# Reading a nanobody interface one mutation at a time

The target, a DUF1569 domain-containing protein from Bacteroidota: MSSIFNDQDKNELLRRIEKVAPSNPAVWGKMNVNQMLSHCSEGLKMTTGALTPRRVLFPINVLGRLLKNKVLGAGEFRRNSPTAPELTITDTRDFEQEKGRLIAAVNELYAKGEAGIKEEIHPFFGKMTQKEWGILNYKHLDHHLRQFGV

The starting nanobody: QVQLVESGGGVVQTGDSLMLSCTVSGHTYSFHIDGWFRQTPRKQREFVAAIDNVYGVAIYGNSVKGRFTVSRDNAKNMVYLRMNSLKPEDTAVYFCAVYDLGIDLGLGIRVTIYWGQGTQVTVSS

The predicted pose of the binder on its target:
């Protein structure tokens, strides 16, 4: 299982992030590249506890617990269908800032290490191990990087 | 905007079967949970069933487990509730709901819930 806490996997992700360019089109979905970079940075904050989204409440959270192992299992996340088109790239300056933010967030999370992760609860999947957080973050970044052809 | 329209309600007898449909339209994210809830006058909305649109995993409220089945037709973007062995206590307005979990599995920033207008089911003695 690939993990953001594995040095080779983390370096692979960083090399792919470095290849992202302002003009890269999405292969699927309706995100632009700046939205993707920002979204990935926010996702990493969930692992560190810097972002704590509202939890899905009973009874729907039961479904989250049942789905966790399917989502974290081998294979890629299923590709999204195109959705809401209302967000637009503003300028190239935001791109370089968002790319830099994501690179910094990956390195910060890696430096904290698997053992340093204190967040125990995912808002949909429920209880998470430190190892599962590492797998989830790798799969999430891999998914979006592939979404933009890198 | 996601819009939900329920259909298939009506008046039936104890022991009958009935199938409700929910048409889901508008902008939806690729991963979501489709649910059925029901409400009688003076009571809070009760959970009936839910199913995810990717893996087809379903859960049921205790009062309907074994009698009701939730399913999806992904091609038509429709959600169904098959109700067997109906009892007078199943009389309620049935609501379709969609829990939109954001743009990808497990790391969405927001959970948004959309509701239909409801369809009446009445089970006579």
């Amino acid at each position: 299982m690939s993990s953001i806490f594995n040095d080779q996997d983390k370096n692979e992700l960083l090399r792919r992030i470095e290849k992202v360019a302002p003009s890269n089109p999405a292969v699927w979905g309706k995100m632009n590249v700046n939205q993707m970079l920002s979204h990935c940075s926010e996702g990493l904050k969930m692992t560190t506890g810097a972002l704590t989204p509202r939890r899905v409440l009973f009874p729907i959270n039961v479904l989250g617990r049942l789905l966790k192992n399917k989502v974290l299992g081998a294979g890629e996340f299923r590709r999204n269908s195109p959705t809401a088109p209302e967000l637009t790239i503003t300028d190239t300056r935001d791109f370089e800032q968002e790319k830099g933010r994501l690179i910094a967030a990956v390195n910060e999370l890696y430096a904290k290490g698997e053992a340093g992760i204190k967040e125990e609860i995912h808002p949909f999947f429920g209880k998470m191990t430190q190892k599962e957080w590492g797998i989830l973050n790798y799969k999430h970044l891999d998914h979006h990087l592939r979404q933009f052809g890198v | 905007q996601v819009q939900l329209v329920e259909s298939g309600g009506g008046v039936v007898q104890t022991g009958d079967s009935l199938m409700l449909s929910c048409t889901v339209s508008g902008h939806t994210y690729s991963f979501h949970i489709d649910g059925w809830f029901r409400q009688t006058p003076r009571k809070q909305r009760e959970f009936v069933a839910a199913i995810d649109n990717v893996y087809g995993v379903a859960i049921y409220g205790n009062s309907v487990k074994g009698r009701f089945t939730v399913s999806r037709d992904n091609a038509k973007n429709m959600v169904y509730l098959r109700m067997n062995s109906l009892k007078p206590e199943d009389t309620a307005v049935y609501f379709c709901a969609v829990y939109d979990l954001g743009i990808d599995l497990g790391l969405g920033i927001r959970v948004t819930i959309y509701w239909g207008q409801g369809t009446q089911v009445t089970v006579s003695s």

Numbering runs sequentially along each chain, with no antibody scheme applied. All structures and binding effects here are computed predictions, not experimental findings.

The site spans helices and loops. At the start, the nanobody's CDR2 lies along the target's helical stretch from V62 to V71, while CDR1 touches target I60, L63 and F124. CDR3 reaches target M46 and L136, and its D104 hydrogen-bonds to target H39, H140 and H144. Each variant is compared with the incumbent, the best design so far.

## CDR1 and the flanks of CDR3

Binder S30, in CDR1, grazes target R79, N80 and S81. What does a negative charge do here, in S30D?

Result: No change in predicted binding, so serine stays. The aspartate only brushes target W28, N80 and H143, and forms no salt bridge with R79.

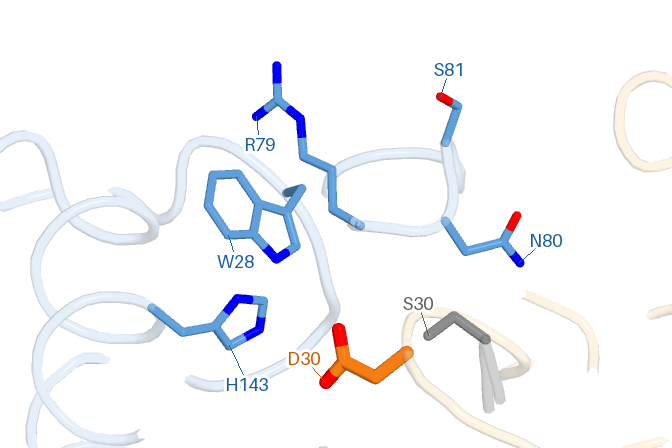
S30D near target W28, R79, N80, S81 and H143, with the old side chain gray, the new one orange and target residues blue. The close-ups each come from a single predicted structure, whose polar contacts are dashed; the description keeps to bonds found in a majority of the models.

L101, in CDR3, rests against target F124. What happens when L101V shortens it?

Result: The variant ranks about the same and is set aside. Valine meets target I60 instead, while binder I103 picks up F124 and binder I33 loses it. The hydrophobic contacts seem simply to be redistributed.

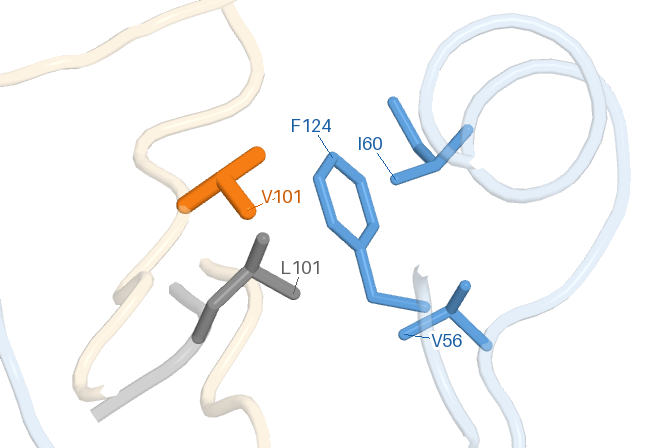
L101V with target V56, I60 and F124.

Further along CDR3, V111 leans on target V56. How does the more rigid V111P fare?

Result: It is a tie in silico, and valine remains. Proline hardly reaches target V56, suggesting that this contact contributes little.

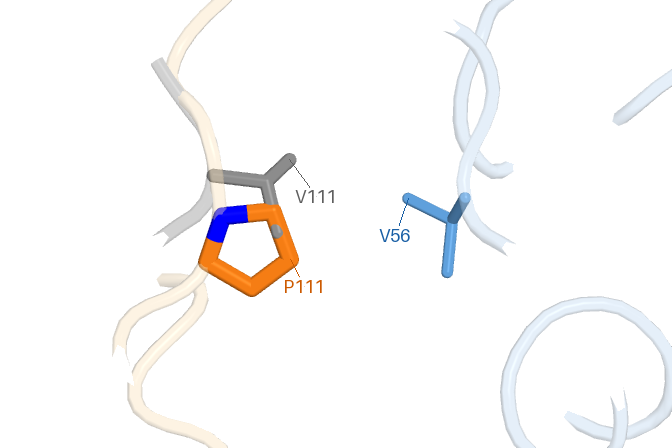
V111P beside target V56.

## CDR2 and the target's helices

D52, in CDR2, touches target L67, and L107, in CDR3, sits against target M46, L136 and H140. What follows from D52G + L107Y?

Result: A predicted loss. The pose shifts, glycine makes no lasting contact, and tyrosine meets target G43 in place of leucine's partners. The ring may be too bulky for that spot, though either mutation could be responsible.

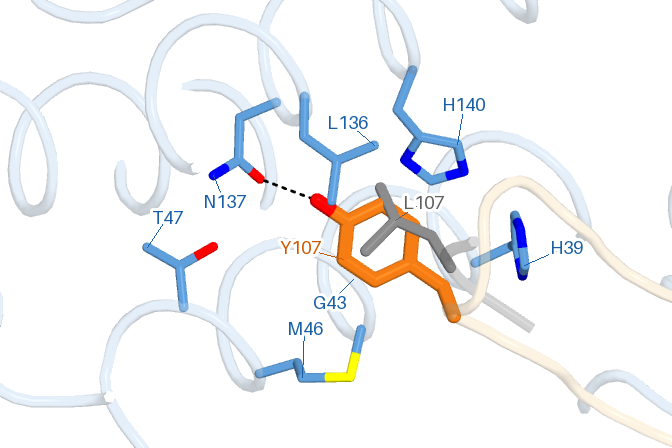
L107Y among target H39, G43, M46, T47, L136, N137 and H140.

CDR2's Y55 lies across target L67, K70 and V71. Y55S keeps a hydroxyl and removes the ring. Which way does that go?

Result: The variant is expected to be a much weaker binder, and it cannot be placed reliably on the target. The ring probably supplies a broad surface for the leucine, the valine and the lysine's hydrocarbon stem, which serine cannot cover.

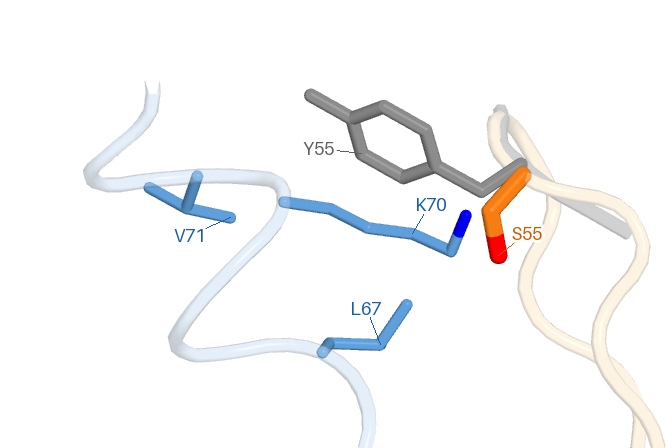
Y55S with target L67, K70 and V71, the variant laid onto the earlier design's pose.

## Across the three CDRs

Binder S30 still skims target R79, N80 and S81. What if S30G removes its side chain?

Result: The ranking is essentially unchanged, and the starting design remains the incumbent. Glycine lightly touches target S81 and P82, so serine appears to add little in this pose.

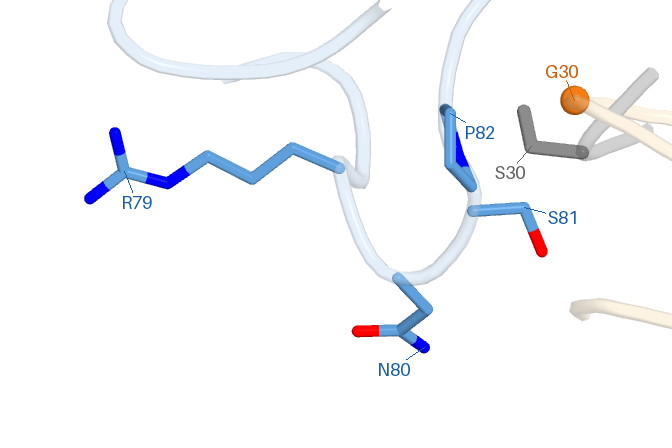
S30G near target R79, N80, S81 and P82.

L105, in CDR3, makes only glancing contact with target F77. What does L105G do?

Result: It is predicted to stabilize the complex and is carried forward. Glycine lies lightly against target F77, L136, H140 and H143, and the pose shifts. Binder S30 now hydrogen-bonds to target R78, while binder I103 gains a backbone hydrogen bond to S81 and contact with F124. Removing a poorly used side chain may let the loop settle into a better fit.

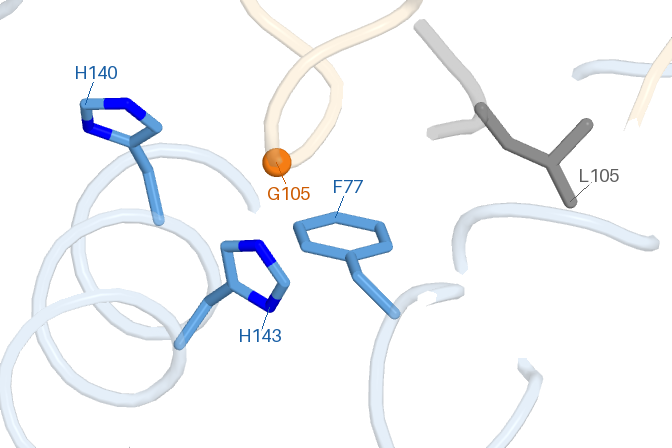
L105G with target F77, H140 and H143, the old binder laid onto the new pose.

Y55 covers target L67, K70 and V71, and CDR3's I109 contacts target V56, H122 and F124. How does Y55G + I109R compare with the new incumbent?

Result: It ranks far worse, with no trustworthy pose. Given Y55S, losing the ring could be explanation enough, so the arginine's own effect is unknown.

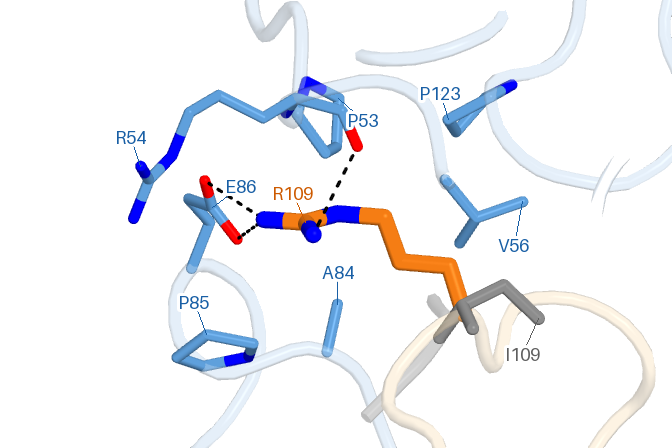
I109R with target P53, R54, V56, A84, P85, E86 and P123.

V54, in CDR2, rests against target R78. What comes of the extra carbon in V54I?

Result: Neither a predicted gain nor a loss, so valine is kept. Isoleucine holds the same contact, while binder S30 loses its hydrogen bond to R78.

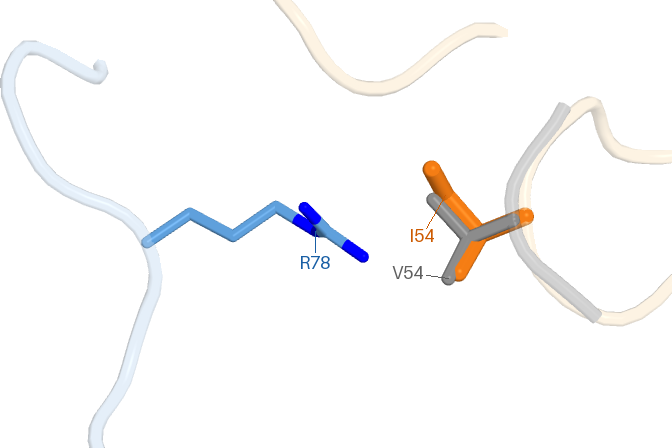
V54I beside target R78.

## CDR3 and the edge of CDR2

The backbone of G106, in CDR3, hydrogen-bonds to target H122. What does adding a side chain, G106L, do?

Result: The variant underperforms in silico. Leucine keeps the bond and adds contact with target F124 and F125, but the pose shifts. Binder S30 loses target R78, and binder I103 loses S81 and F124. The added bulk appears to undo the fit that came with L105G.

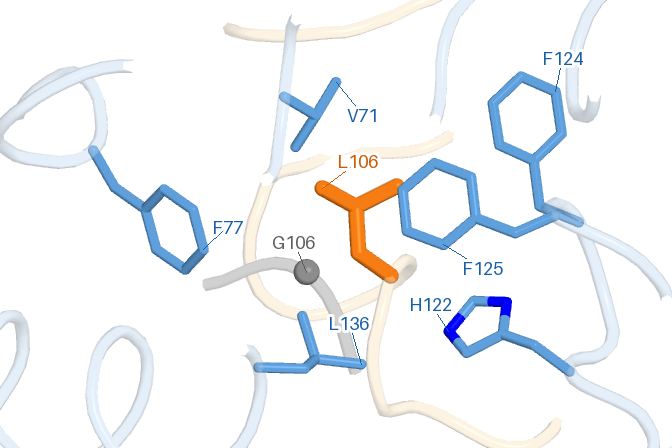
G106L among target V71, F77, H122, F124, F125 and L136.

Alongside G106 and its bond to target H122, binder G108 brushes target T83, A84 and L87. What about replacing both glycines, G106L + G108N?

Result: This pair is predicted to destabilize the complex. The H122 bond survives, but asparagine merely grazes target R54, and binder Y29, S30 and I103 lose their links to target P82, R78 and S81, respectively. G106L ranks worse by itself, so the asparagine cannot be singled out.

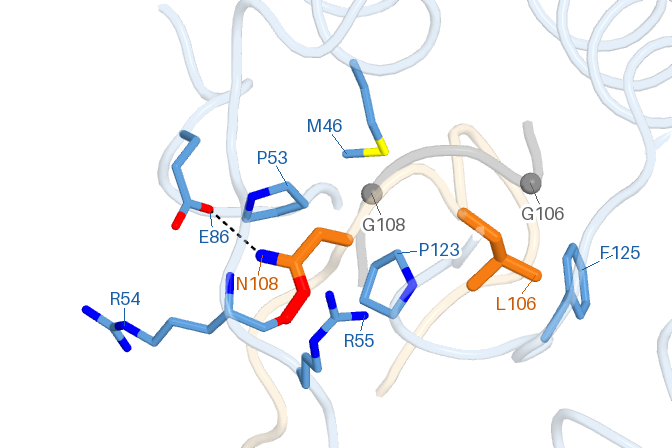
G106L + G108N with target M46, P53, R54, R55, E86, P123 and F125.

Back in CDR2, V54 touches target R78. Does V54P change matters?

Result: The two designs rank about level, and the incumbent stays. Proline makes only faint contact with R78. Together with V54I, this suggests a tolerant position.

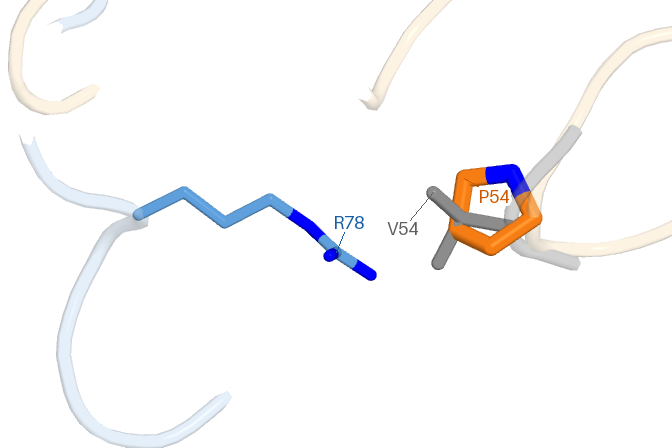
V54P beside target R78.

In CDR3, I109 contacts target V56, H122 and F124. Its neighbor R110 lies against target P82 and P85 and hydrogen-bonds to T88 and the backbone of T83. How does I109K + R110K do?

Result: A weaker binder is expected. The pose shifts, K109 just reaches target E42, and K110 finds no stable partner. Binder Y29, S30 and I103 again lose their links to target P82, R78 and S81. Lysine offers neither isoleucine's compact hydrophobic shape nor arginine's flat hydrogen-bonding group, and either difference could matter.

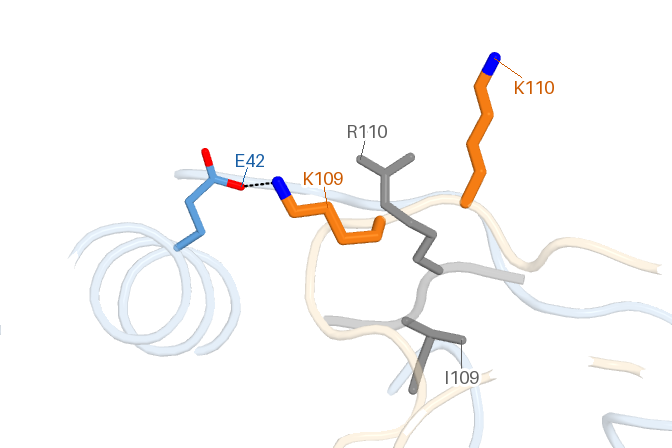
I109K + R110K with target E42, the old binder laid onto the new pose.

## Around the target's histidines and R78 loop

In CDR3, I103 touches target F124 and makes a backbone hydrogen bond to S81. L107 contacts target G43, M46, L136 and H140, with a backbone hydrogen bond to H122. What does I103F + L107M bring?

Result: It outperforms the incumbent in silico and replaces it. F103 keeps the S81 bond, adds a backbone-to-backbone bond with target P82, and lies against H122, F124 and F125. M107 retains leucine's packing partners and adds N137, though its H122 bond is gone. Binder D104 trades its bonds to target H39 and H144 for H143 and the backbone of P82.

An aromatic ring plausibly suits this aromatic patch, and flexible methionine may fit between the helices more readily than the tyrosine tried earlier. The credit cannot be divided between the two mutations.

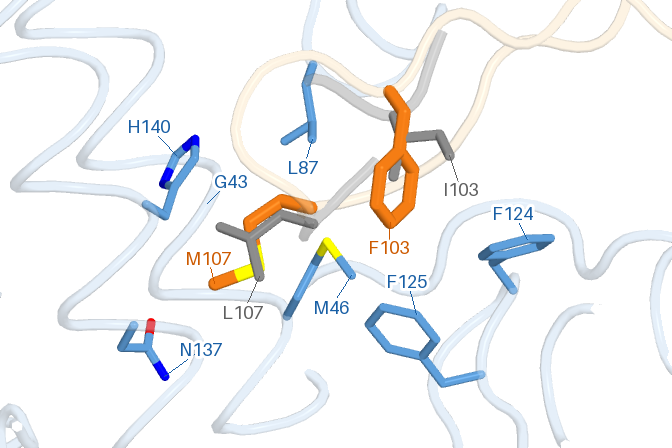
I103F + L107M with target G43, M46, L87, F124, F125, N137 and H140.

In this incumbent, CDR1's S30 only skims target R78 and R79. What does S30G do here?

Result: This time it is a predicted gain, and it is kept. Glycine makes a backbone hydrogen bond to target R78. Binder I109 gains contact with target P123, while binder V54 lets go of R78. The same mutation was neutral earlier, so glycine's backbone freedom seems to pay only in the setting created by the CDR3 changes.

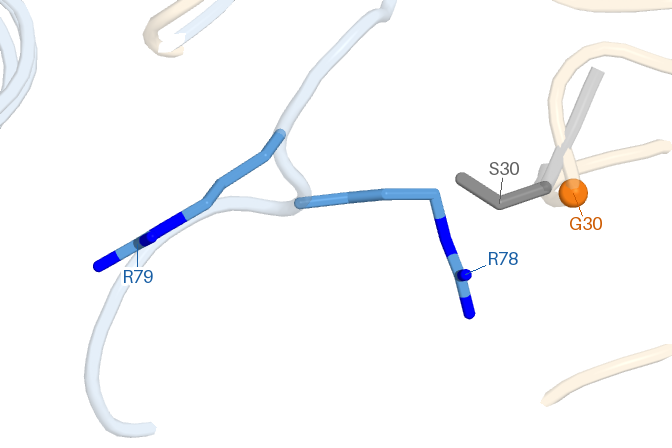
S30G beside target R78 and R79.

G108, in CDR3, lies lightly against target M46, A84, L87 and P123. What happens with a branched hydrophobic side chain, G108V?

Result: The predicted loss is large, and glycine stays. Valine contacts target F124, and binder F103 gains V71, but binder Y29, G30 and F103 lose their links to target P82, R78 and S81. Valine may crowd the loop or prevent a backbone shape that glycine allows.

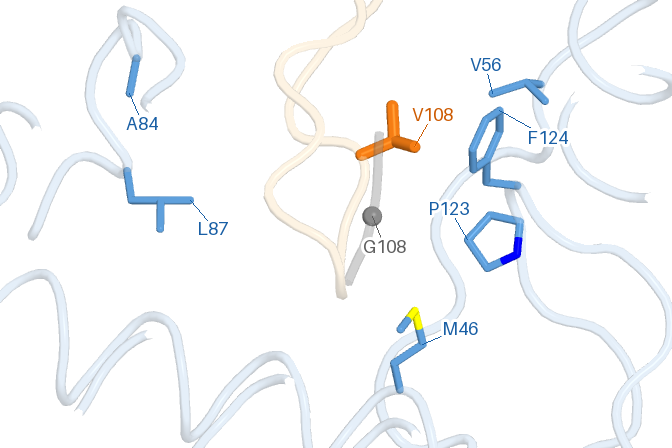
G108V among target M46, V56, A84, L87, P123 and F124.

## What the target asks of a binder

The best design carries S30G + I103F + L105G + L107M. It ranks far better than the start, and its interface is predicted with confidence.

Its sequence: QVQLVESGGGVVQTGDSLMLSCTVSGHTYGFHIDGWFRQTPRKQREFVAAIDNVYGVAIYGNSVKGRFTVSRDNAKNMVYLRMNSLKPEDTAVYFCAVYDLGFDGGMGIRVTIYWGQGTQVTVSS

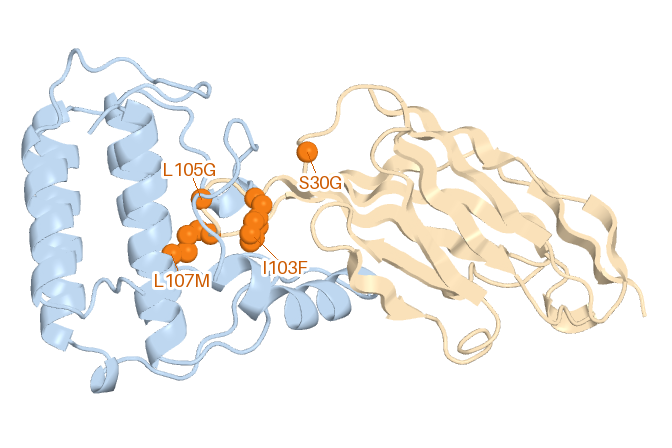
The final complex, with the target pale blue, the binder pale orange and side chains that differ from the start as orange spheres.

The predictions favor hydrophobic cover for the target's stretch from P59 to V71. Binder Y55 has the clearest support, with I33, F37, F47, V57 and I59 also contributing contacts. In CDR3, they favor an aromatic residue at 103 against target H122, F124 and F125, together with a flexible hydrophobic one at 107 against M46, L136 and H140.

The modelled polar contacts run largely to the target's R78–T83 loop, from binder G30, F103, D104 and R110, with D104 also bonding to H143 and G106 to H122. Glycine is favored at binder 105, 106 and 108, and at 30 once CDR3 has changed. Positions 54, 101 and 111 tolerate the substitutions tried.

The predictions argue against removing the Y55 ring, adding bulk at 106 or 108, combining D52G with L107Y, or replacing I109 and R110 together with lysines. A new hydrophobic contact appears to be a poor trade when it costs the binder its hold on the target's R78–P82 segment.